The target is a bacterial CopC domain-containing protein: MKRVILSLLLIVAASSATLEGHAFLERAEPAVGSAVQQSPRQVGIWFSEEIEPALSTIQIFDASGKEVDKHDVHLDRSNHALLRISLQPLQVGTYKVVWRVGSIDTHVTKGSFTFRVVR

The starting antibody Fv, with each chain numbered sequentially: VH: QVQLVQSGAEVKKPGSSVKVSCKASGYTFNNYAISWVRQAPGQGLEYLGIIDILEDPKNYNEKFKGRVTITADKSTSTAYMELSSLRSEDTAVYYCARERRDFGSDPGVFDVWGQGTMVTVSS VL: DVVMTQSPLSLPVTLGQPASISCRSSQSVVNSYGINFLYWFQQRPGQSPRRLIYEASNRASGVPDRFSGSGSGTDFTLKISRVEAEDVGVYYCMQWYYTTATFGQGTKLEIK

Predicted starting complex, target first:
């Protein structure tokens, strides 16, 4: 039975929305707190404003704390509020996404979320 | 197999517009973005802009913003670039090229190019 | 905008000899983890560009082993270990770490 647990993302997003001039997470793929049936090839995070890539990182860890991304964090070529990073093939399990971003005016924000790969 | 086939050469007058097409085949069109790059005679390569086929966001080189429009038709697997208010310095070969959006180890940045479309702007 | 500067702009080479092309960017094109968003293209006479190298050092599928790329940050090199007649053309480096992709001026490789 497939059930996506609707997480507390709404609470965090609402808090971030009051900080104009800071980038906050608007959505992610895989979605925050979601369960996906296929190993995603990348993580994408859409932010509320354009991102300075030199000030930004995304890391993805498996349950044992091993980093499973390919370190190629960069801006989407057509949407400069979207950061992308590629993944190694993932096994079934829970993954933690840790992000830190700088906006164009050098304000830094950070956060984390999880997703799961299921059968 | 994988191909980007562009429309034929065009001769245009200053002040007019040109619309170049780029038809994709041999791959899933929605999995790639399409960019446009030009090359004036005897000159190097110059990036014009990009369209993400699936989500339809666009980005343009600021040098051409306001004169260039990039669009796509998913039903025909075709991207278009329109350049308006043409000048003689817009005479160039115009190329389309793709970039993979859901990639593995190779991000596919300009891994396939069209054959080029010569656009000549003359009085 | 990031300016990409190639040298030399003209490179006559004897068949079978090595060739080396330098590319320097006005800004760093490496991300916080050491991935370089630097690409090399070959344009044979009368043809479209063809990608040779992605992310500074990875050879694209179908590109002969005699081509290799190296470098990081602002300084990059394309090497051809043994030049063949089919290698005649213009070689371009490109960065796409920032919003606008920018190309070097090109290096014309000729057989002398």
């Amino acid at each position: 039975m497939k059930r996506v647990i609707l997480s507390l993302l709404l609470i965090v997003a609402a808090s971030s929305a009051t900080l104009e001039g800071h980038a906050f997470l608007e959505r992610a793929e895989p979605a925050v707190g979601s369960a996906v049936q296929q190993s995603p090839r990348q993580v994408g995070i859409w932010f509320s404003e354009e991102i300075e890539p030199a000030l930004s990182t995304i890391q993805i860890f498996d349950a044992s704390g091993k980093e499973v991304d390919k370190h190629d964090v960069h801006l989407d070529r057509s949407n400069h509020a979207l950061l992308r990073i590629s993944l190694q093939p993932l096994q079934v399990g829970t993954y933690k996404v840790v992000w830190r971003v700088g906006s164009i005016d050098t304000h830094v924000t950070k956060g984390s979320f999880t997703f799961r790969v299921v059968r | 197999q994988v191909q980007l086939v562009q429309s034929g050469a065009e001769v245009k007058k200053p002040g007019s517009s040109v619309k170049v097409s780029c038809k994709a085949s041999g791959y899933t069109f929605n999995n790639y973005a399409i960019s446009w790059v030009r090359q004036a005679p005897g000159q190097g390569l110059e990036y014009l802009g990009i369209i993400d086929i699936l989500e339809d966001p666009k980005n343009y080189n600021e040098k051409f913003k306001g004169r260039v429009t990039i669009t796509a038709d998913k039903s025909t697997s075709t991207a278009y670039m329109e350049l308006s208010s043409l000048r003689s310095e817009d005479t160039a070969v115009y190329y389309c090229a793709r970039e993979r959006r859901d990639f593995g180890s190779d991000p596919g940045v300009f891994d396939v190019w069209g054959q080029g479309t010569m656009v000549t702007v003359s009085s | 905008d990031v300016v990409m500067t190639q040298s030399p702009l003209s490179l006559p080479v004897t068949l079978g000899q090595p060739a080396s092309i330098s590319c320097r960017s006005s800004q760093s094109v490496v991300n916080s983890y050491g991935i370089n968003f630097l690409y090399w293209f070959q344009q044979r006479p009368g043809q479209s560009p063809r990608r040779l190298i992605y992310e500074a050092s990875n050879r694209a599928s179908g590109v002969p082993d005699r081509f290799s790329g190296s470098g990081s940050g602002t300084d990059f090199t394309l090497k051809i270990s043994r030049v063949e007649a089919e290698d005649v053309g213009v070689y371009y480096c490109m960065q796409w770490y920032y919003t606008t992709a920018t190309f070097g001026q090109g290096t014309k490789l000729e057989i002398k």

Every structure and every effect on binding described here comes from computation, not from experiment.

## Light Trp96 to Arg

Light Trp96 rests against the target's Arg77 and hydrogen-bonds to it through the backbone. Is swapping it for Arg likely to make the binder stickier?

No, it is predicted to be far less sticky. The variant has no reliable pose to inspect, but a positive charge beside Arg77 probably brings repulsion where an aromatic ring offered support.

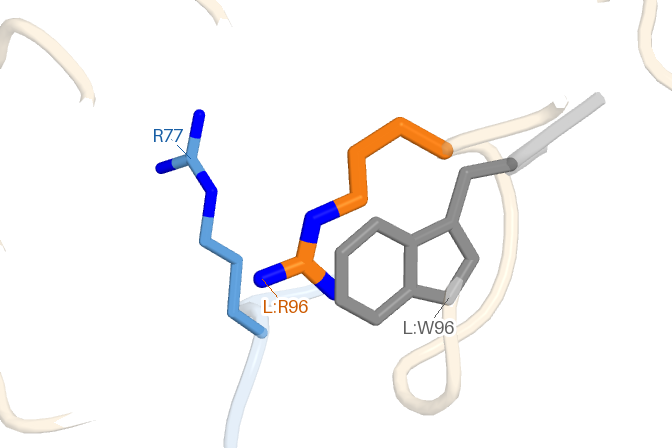
Light Trp96 to Arg beside Arg77, with the old side chain gray, the new one orange and the target blue. In every panel, a dashed line is a polar contact in that particular model; the description keeps to bonds found in a majority of the models.

## Heavy Glu99 to Pro

Heavy Glu99 lies against the same target Arg77 and forms a salt bridge with it. Would you expect Pro here to loosen the binder's hold?

Yes, the predicted hold loosens sharply, and no trustworthy pose emerges. Proline cannot pair with the arginine's charge, and it may also distort the base of CDR-H3.

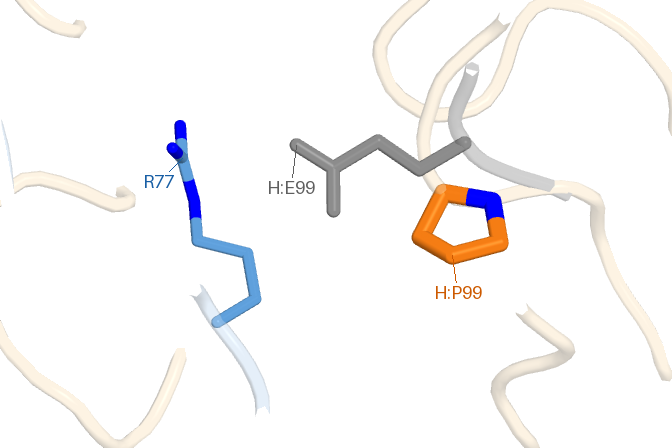
Heavy Glu99 to Pro, overlaid on the earlier pose, with target Arg77.

## Heavy Lys58 to Pro

Heavy Lys58, in CDR-H2, only grazes the target's Ser78. Does Pro here undermine what the current lead, still the starting design, does well?

Yes, predicted binding falls, and the pose is uncertain. So slight a contact hardly explains the loss; perhaps this stretch of backbone cannot accommodate proline's ring.

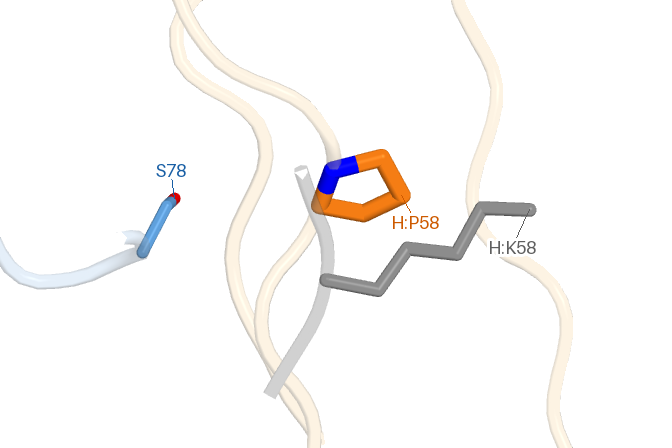
Heavy Lys58 to Pro near target Ser78.

## Heavy Pro57 to Asn

Next door, heavy Pro57 sits against the target's Ser78. True or false: swapping it for Asn costs some binding.

False; predicted binding rises greatly, and this variant becomes the current lead. Asn57 also sits against Ser78, so contacts do not explain the gain. Removing proline may let CDR-H2 settle more comfortably against this polar target loop.

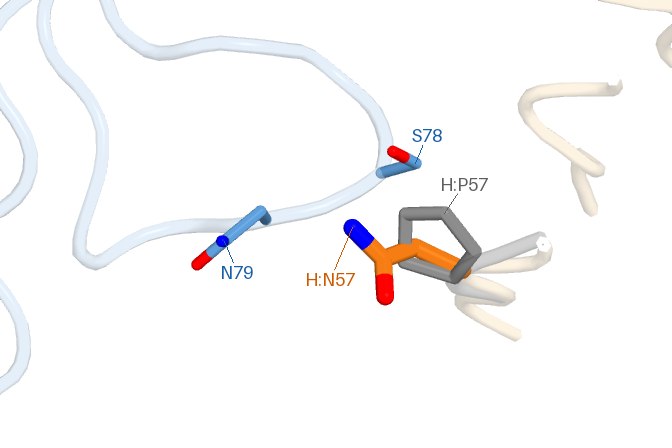
Heavy Pro57 to Asn with target Ser78 and Asn79.

## Heavy Ile50 to Pro

Heavy Ile50 presses against the target's Arg77 and Ser78. Could a swap to Pro weaken the interaction?

Yes, it is expected to weaken it severely. With no dependable pose, we can only infer that proline removes a hydrophobic support for those residues and disturbs the strand leading into CDR-H2.

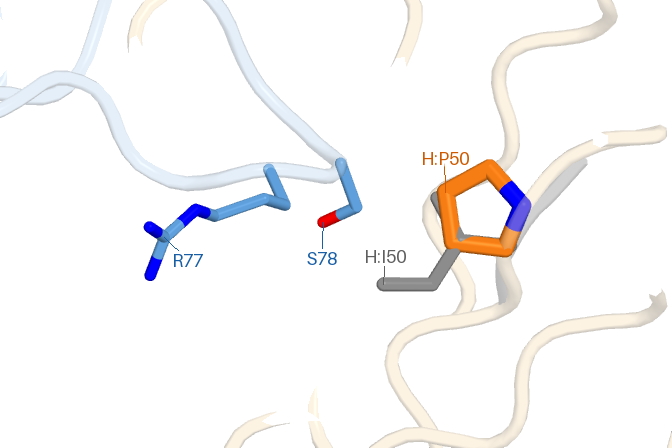
Heavy Ile50 to Pro, overlaid on the earlier pose, with target Arg77 and Ser78.

## Light Ser32 to Lys

In the current lead, light Ser32 of CDR-L1 brushes the target's Ser56, Thr57 and Val73. Is Lys likely to make the binder stickier?

No, predicted binding is about the same, so Ser stays. Lys32 reaches the target's Leu55, while elsewhere heavy Glu55 comes near the like-charged target Glu29. These effects may offset each other, or both may be minor.

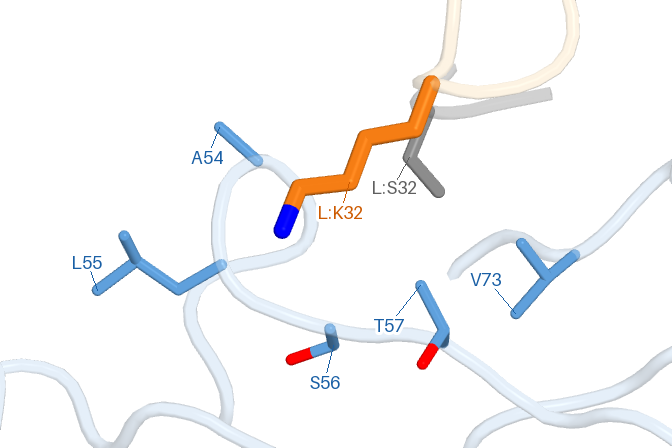
Light Ser32 to Lys with target Leu55, Ser56, Thr57 and Val73.

## Heavy Phe103 to Tyr

Heavy Phe103, in CDR-H3, leans on the target's His74 and Ser86. Would you expect Tyr to loosen the hold?

No, the modelled hold is essentially unchanged, and Phe is kept. Tyr103 still meets Ser86, though no longer His74. The shared aromatic ring probably does similar work, with the hydroxyl adding little.

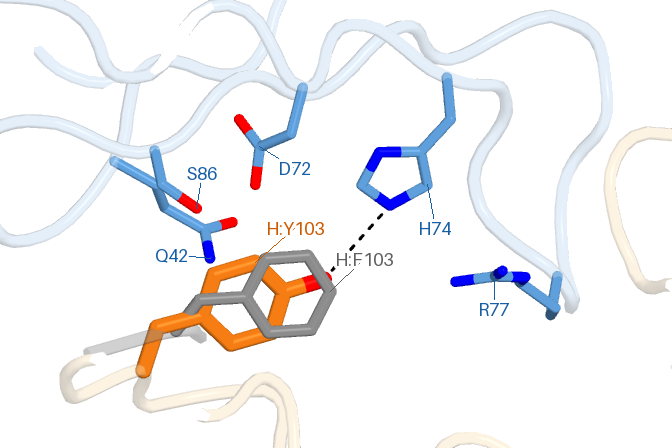
Heavy Phe103 to Tyr among target residues including His74 and Ser86.

## Light Ser32 to Gly

Return to light Ser32 and its faint contact with the target's Ser56, Thr57 and Val73. Does swapping it for Gly undermine the current lead?

No, the variant keeps pace in the prediction, without replacing the lead. Gly32 makes no lasting contact, while heavy Arg101 gains a salt bridge to the target's Asp76. Since both Lys and Gly are tolerated, this side chain seems to matter little.

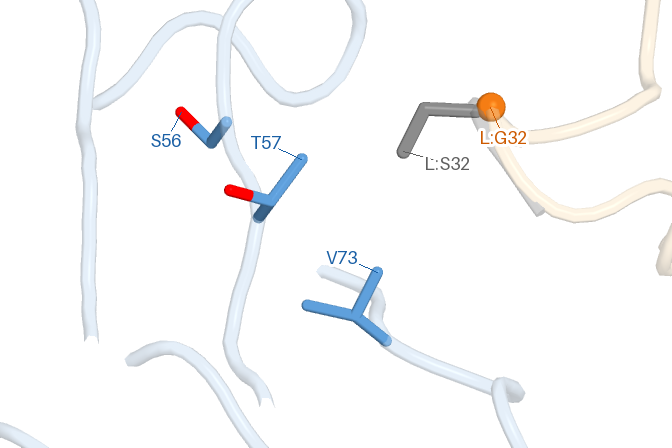
Light Ser32 to Gly with target Ser56, Thr57 and Val73.

## Light Thr100 to Pro

Light Thr100, in CDR-L3, has no persistent contact with the target. True or false: Pro here costs some binding.

False; the computed binding improves, and the swap joins heavy Asn57 in the current lead. Pro100 stays off the target too, but light Tyr98 now meets target Pro53, and heavy Arg101 pairs with target Asp76. Meanwhile, heavy Phe103 leaves target His74, and light Tyr39 loses its hydrogen bond to target Arg77. Proline may help indirectly, by stiffening CDR-L3 in a useful shape.

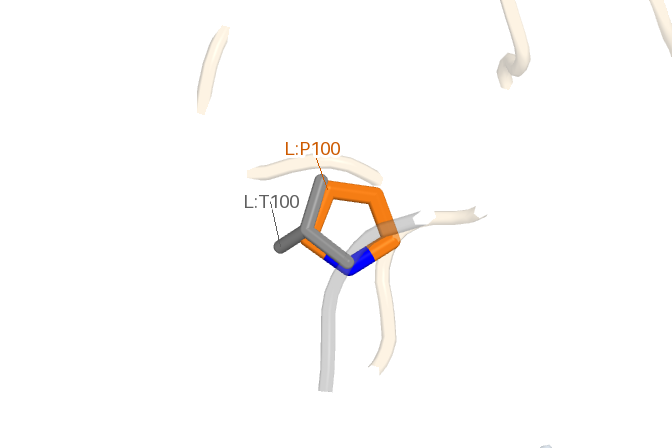
Light Thr100 to Pro, with no target residue near enough to draw.

## Heavy Glu99 to His

Heavy Glu99 still lies against the target's Arg77 in a salt bridge. Could His weaken the interaction?

Yes, the predicted loss is large, and the pose is unreliable. Histidine lacks proline's backbone restrictions, yet both fare badly here. The likeliest common cause is the missing negative charge opposite Arg77.

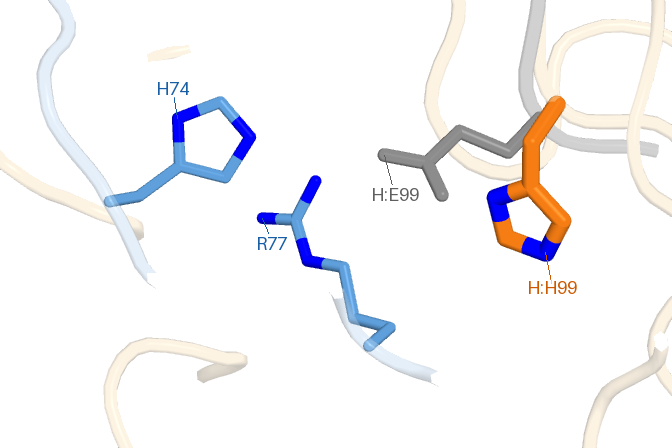
Heavy Glu99 to His, overlaid on the earlier pose, with target His74 and Arg77.

## Heavy Gly108 to Asp

Heavy Gly108 sits in CDR-H3 without consistently touching the target. Is Asp likely to make the binder stickier?

Yes, it is predicted to be far stickier, and this variant becomes the current lead. Asp108 makes no lasting contact itself, but its loop engages differently. The backbones of heavy Arg101 and Asp102 hydrogen-bond to the target's Arg84 and Gln42, respectively, and heavy Phe103 reaches target Glu29.

In exchange, heavy Glu99 loses its close packing against target Arg77, though the salt bridge remains. Hydrogen bonds from heavy Gly104 to target Lys70 and from light Tyr97 to target Pro53 also go. Replacing a flexible glycine plausibly favors a loop shape that fits the target's strands.

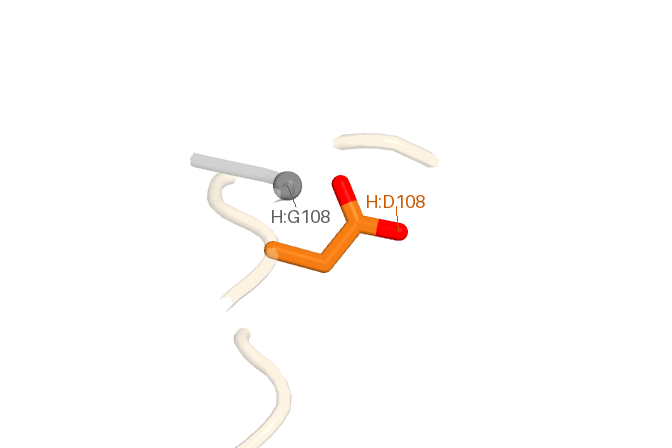
Heavy Gly108 to Asp, with no target residue within drawing range.

## Heavy Phe103 to Asn

Heavy Phe103 now nestles among the target's Glu29, Gln42, Val43, Gly44, Trp46 and Arg84, with backbone-to-backbone hydrogen bonds to Arg41 and Gln42. Would you expect Asn to loosen the hold?

Yes, the predicted hold loosens. Asn103 offers only a backbone hydrogen bond to target Ser86. Although heavy Asp102 settles against target Gln42, heavy Ser105 and Pro107 let go of it, and heavy Asp106 loses its salt bridge to target Arg41. A small polar side chain probably cannot anchor the loop as a broad ring does.

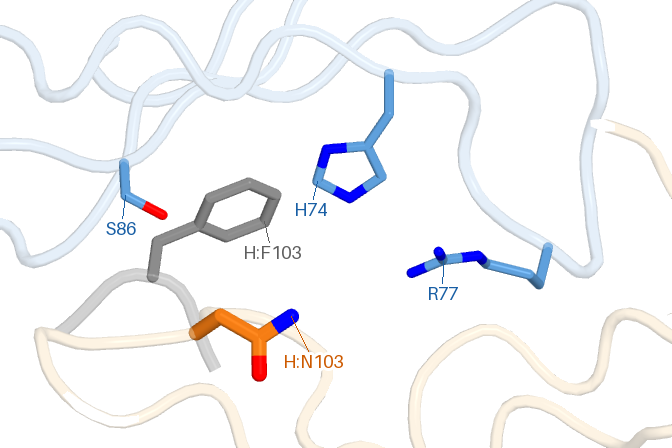
Heavy Phe103 to Asn, the old binder overlaid on the new pose, with target His74, Arg77 and Ser86.

## Heavy Pro107 to Arg

Heavy Pro107 rests on the target's Gln42 and Ser86. Does Arg undermine what the current lead does well?

Yes, predicted binding drops steeply. Arg107 gains a salt bridge to target Asp72, but heavy Asp102 loses its bond to target Gln42, and heavy Phe103 loses both target Glu29 and its backbone bond to Arg41. The new charge pair apparently cannot repay the disruption of a loop that proline helped shape.

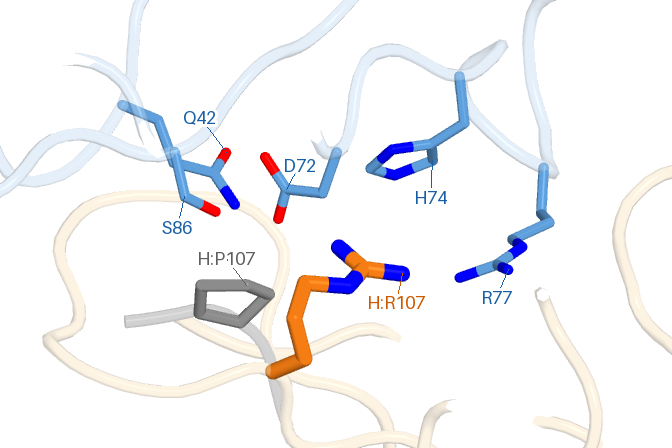
Heavy Pro107 to Arg among target residues including Gln42, Asp72 and Ser86.

## Heavy Phe103 to Gln

Consider heavy Phe103 again, seated on the target's strands around Gly44 and Trp46. True or false: Gln, which is longer than Asn, costs some binding in its place.

True, binding is lost in the prediction. Gln103 merely skims target Arg41, and the loop gives up hydrogen bonds to target Gln42 and its salt bridge to Arg41, despite new contacts elsewhere. Both amides fall short, which suggests a need for an aromatic surface. Tyr's result agrees, although it comes from the earlier loop arrangement.

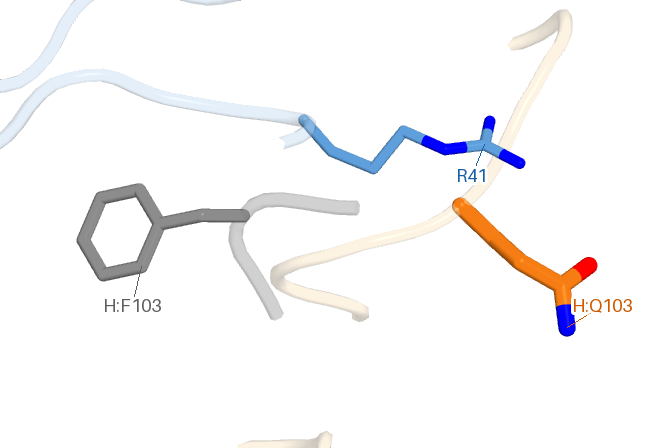
Heavy Phe103 to Gln, the old binder overlaid on the new pose, with target Arg41.

## Heavy Asp52 to Glu

Heavy Asp52, in CDR-H2, lies near another negative charge, the target's Asp76. Could Glu weaken the interaction?

Unlikely; it is expected to stay similar, and Asp remains. Glu52 no longer crowds Asp76 and just brushes target Ser78, while light Tyr97 regains its bond to the backbone of target Pro53. The original repulsion may simply be mild.

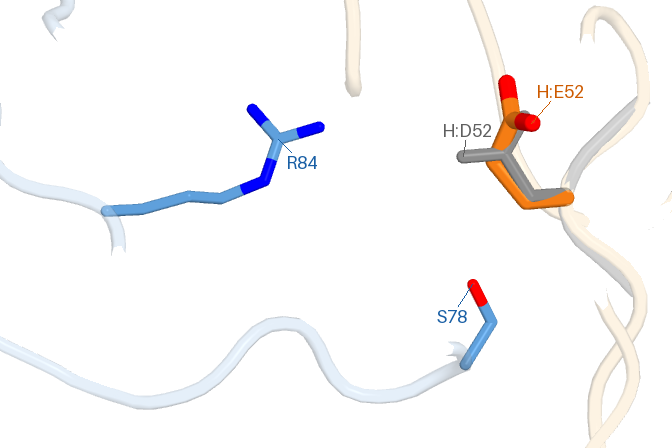
Heavy Asp52 to Glu with target Ser78 and Arg84.

## Heavy Ser105 to Asp

Heavy Ser105 hydrogen-bonds through its backbone to the target's Gln42. Is Asp likely to make the binder stickier?

No, it is modelled as less sticky. Asp105 only grazes the target's Arg41 and Lys70, forming no salt bridge with either. Some contacts appear elsewhere, but heavy Asp102 and Phe103 lose their backbone bonds to target Gln42 and Arg41, respectively. Another acid next to heavy Asp106 may push the loop out of shape.

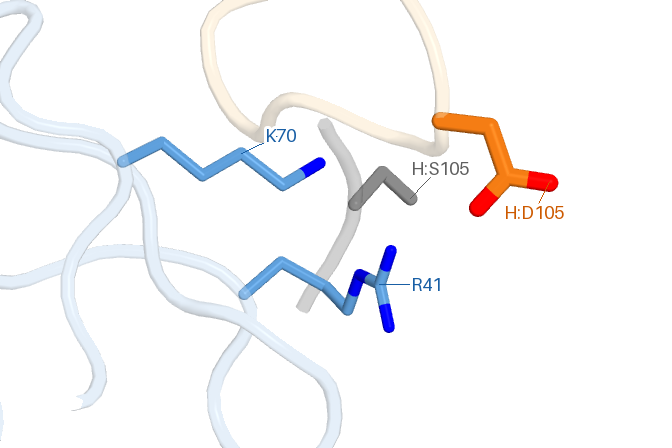
Heavy Ser105 to Asp, the old binder overlaid on the new pose, with target Arg41 and Lys70.

## Heavy Arg101 to Tyr

Heavy Arg101 forms a salt bridge with the target's Asp76 and a hydrogen bond with Ser78. Its backbone bonds to target Arg84, whose like charge is close by. Would you expect Tyr to loosen the hold?

Yes, the computed hold loosens, so Arg stays. Tyr101 keeps only the backbone bond to Arg84. The links to Asp76 and Ser78 seem to be worth more than relief from the neighboring positive charge.

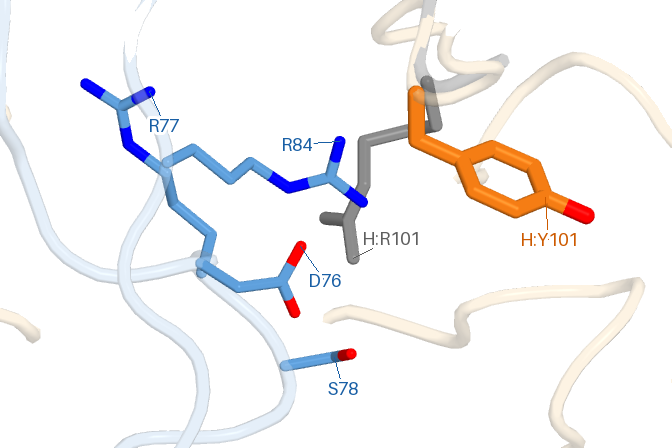
Heavy Arg101 to Tyr with target Asp76, Arg77, Ser78 and Arg84.

## What the predictions favor

The best design carries heavy Pro57 to Asn, light Thr100 to Pro and heavy Gly108 to Asp. It is predicted to bind far better than the start, with a confidently modelled interface.

Its sequence is: VH: QVQLVQSGAEVKKPGSSVKVSCKASGYTFNNYAISWVRQAPGQGLEYLGIIDILEDNKNYNEKFKGRVTITADKSTSTAYMELSSLRSEDTAVYYCARERRDFGSDPDVFDVWGQGTMVTVSS VL: DVVMTQSPLSLPVTLGQPASISCRSSQSVVNSYGINFLYWFQQRPGQSPRRLIYEASNRASGVPDRFSGSGSGTDFTLKISRVEAEDVGVYYCMQWYYTPATFGQGTKLEIK

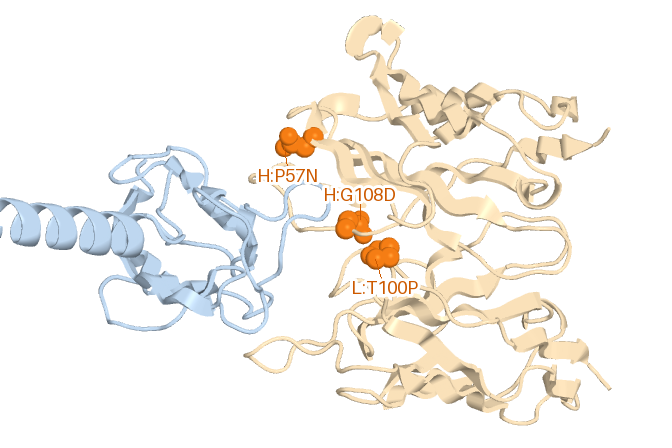
The final complex, with the target pale blue, the binder pale orange and the side chains that differ from the start as orange spheres.

So what does this target want? The predictions favor surrounding its Arg77 with an acid at heavy 99, an aromatic ring at light 96 and a hydrophobic side chain at heavy 50, though only proline is tested against that Ile. They also favor Arg at heavy 101 opposite target Asp76, and an aromatic at heavy 103 on the strands around target Gly44. Light Tyr33, Ile35 and Phe37 cover the target's His71 to His74 loop, but no variant tests them.

Loop shape appears to matter as well. Heavy Asn57, heavy Asp108 and light Pro100 improve predicted binding without gaining target partners of their own, and heavy Ser105 and Pro107 are worth keeping. Light 32 tolerates very different sizes, and heavy 52 accepts either acid.

The predictions disfavor a positive charge at light 96, proline at heavy 50, 58 or 99, amides at heavy 103, and added charges that pull CDR-H3 from its fit against the target's Arg41 and Gln42.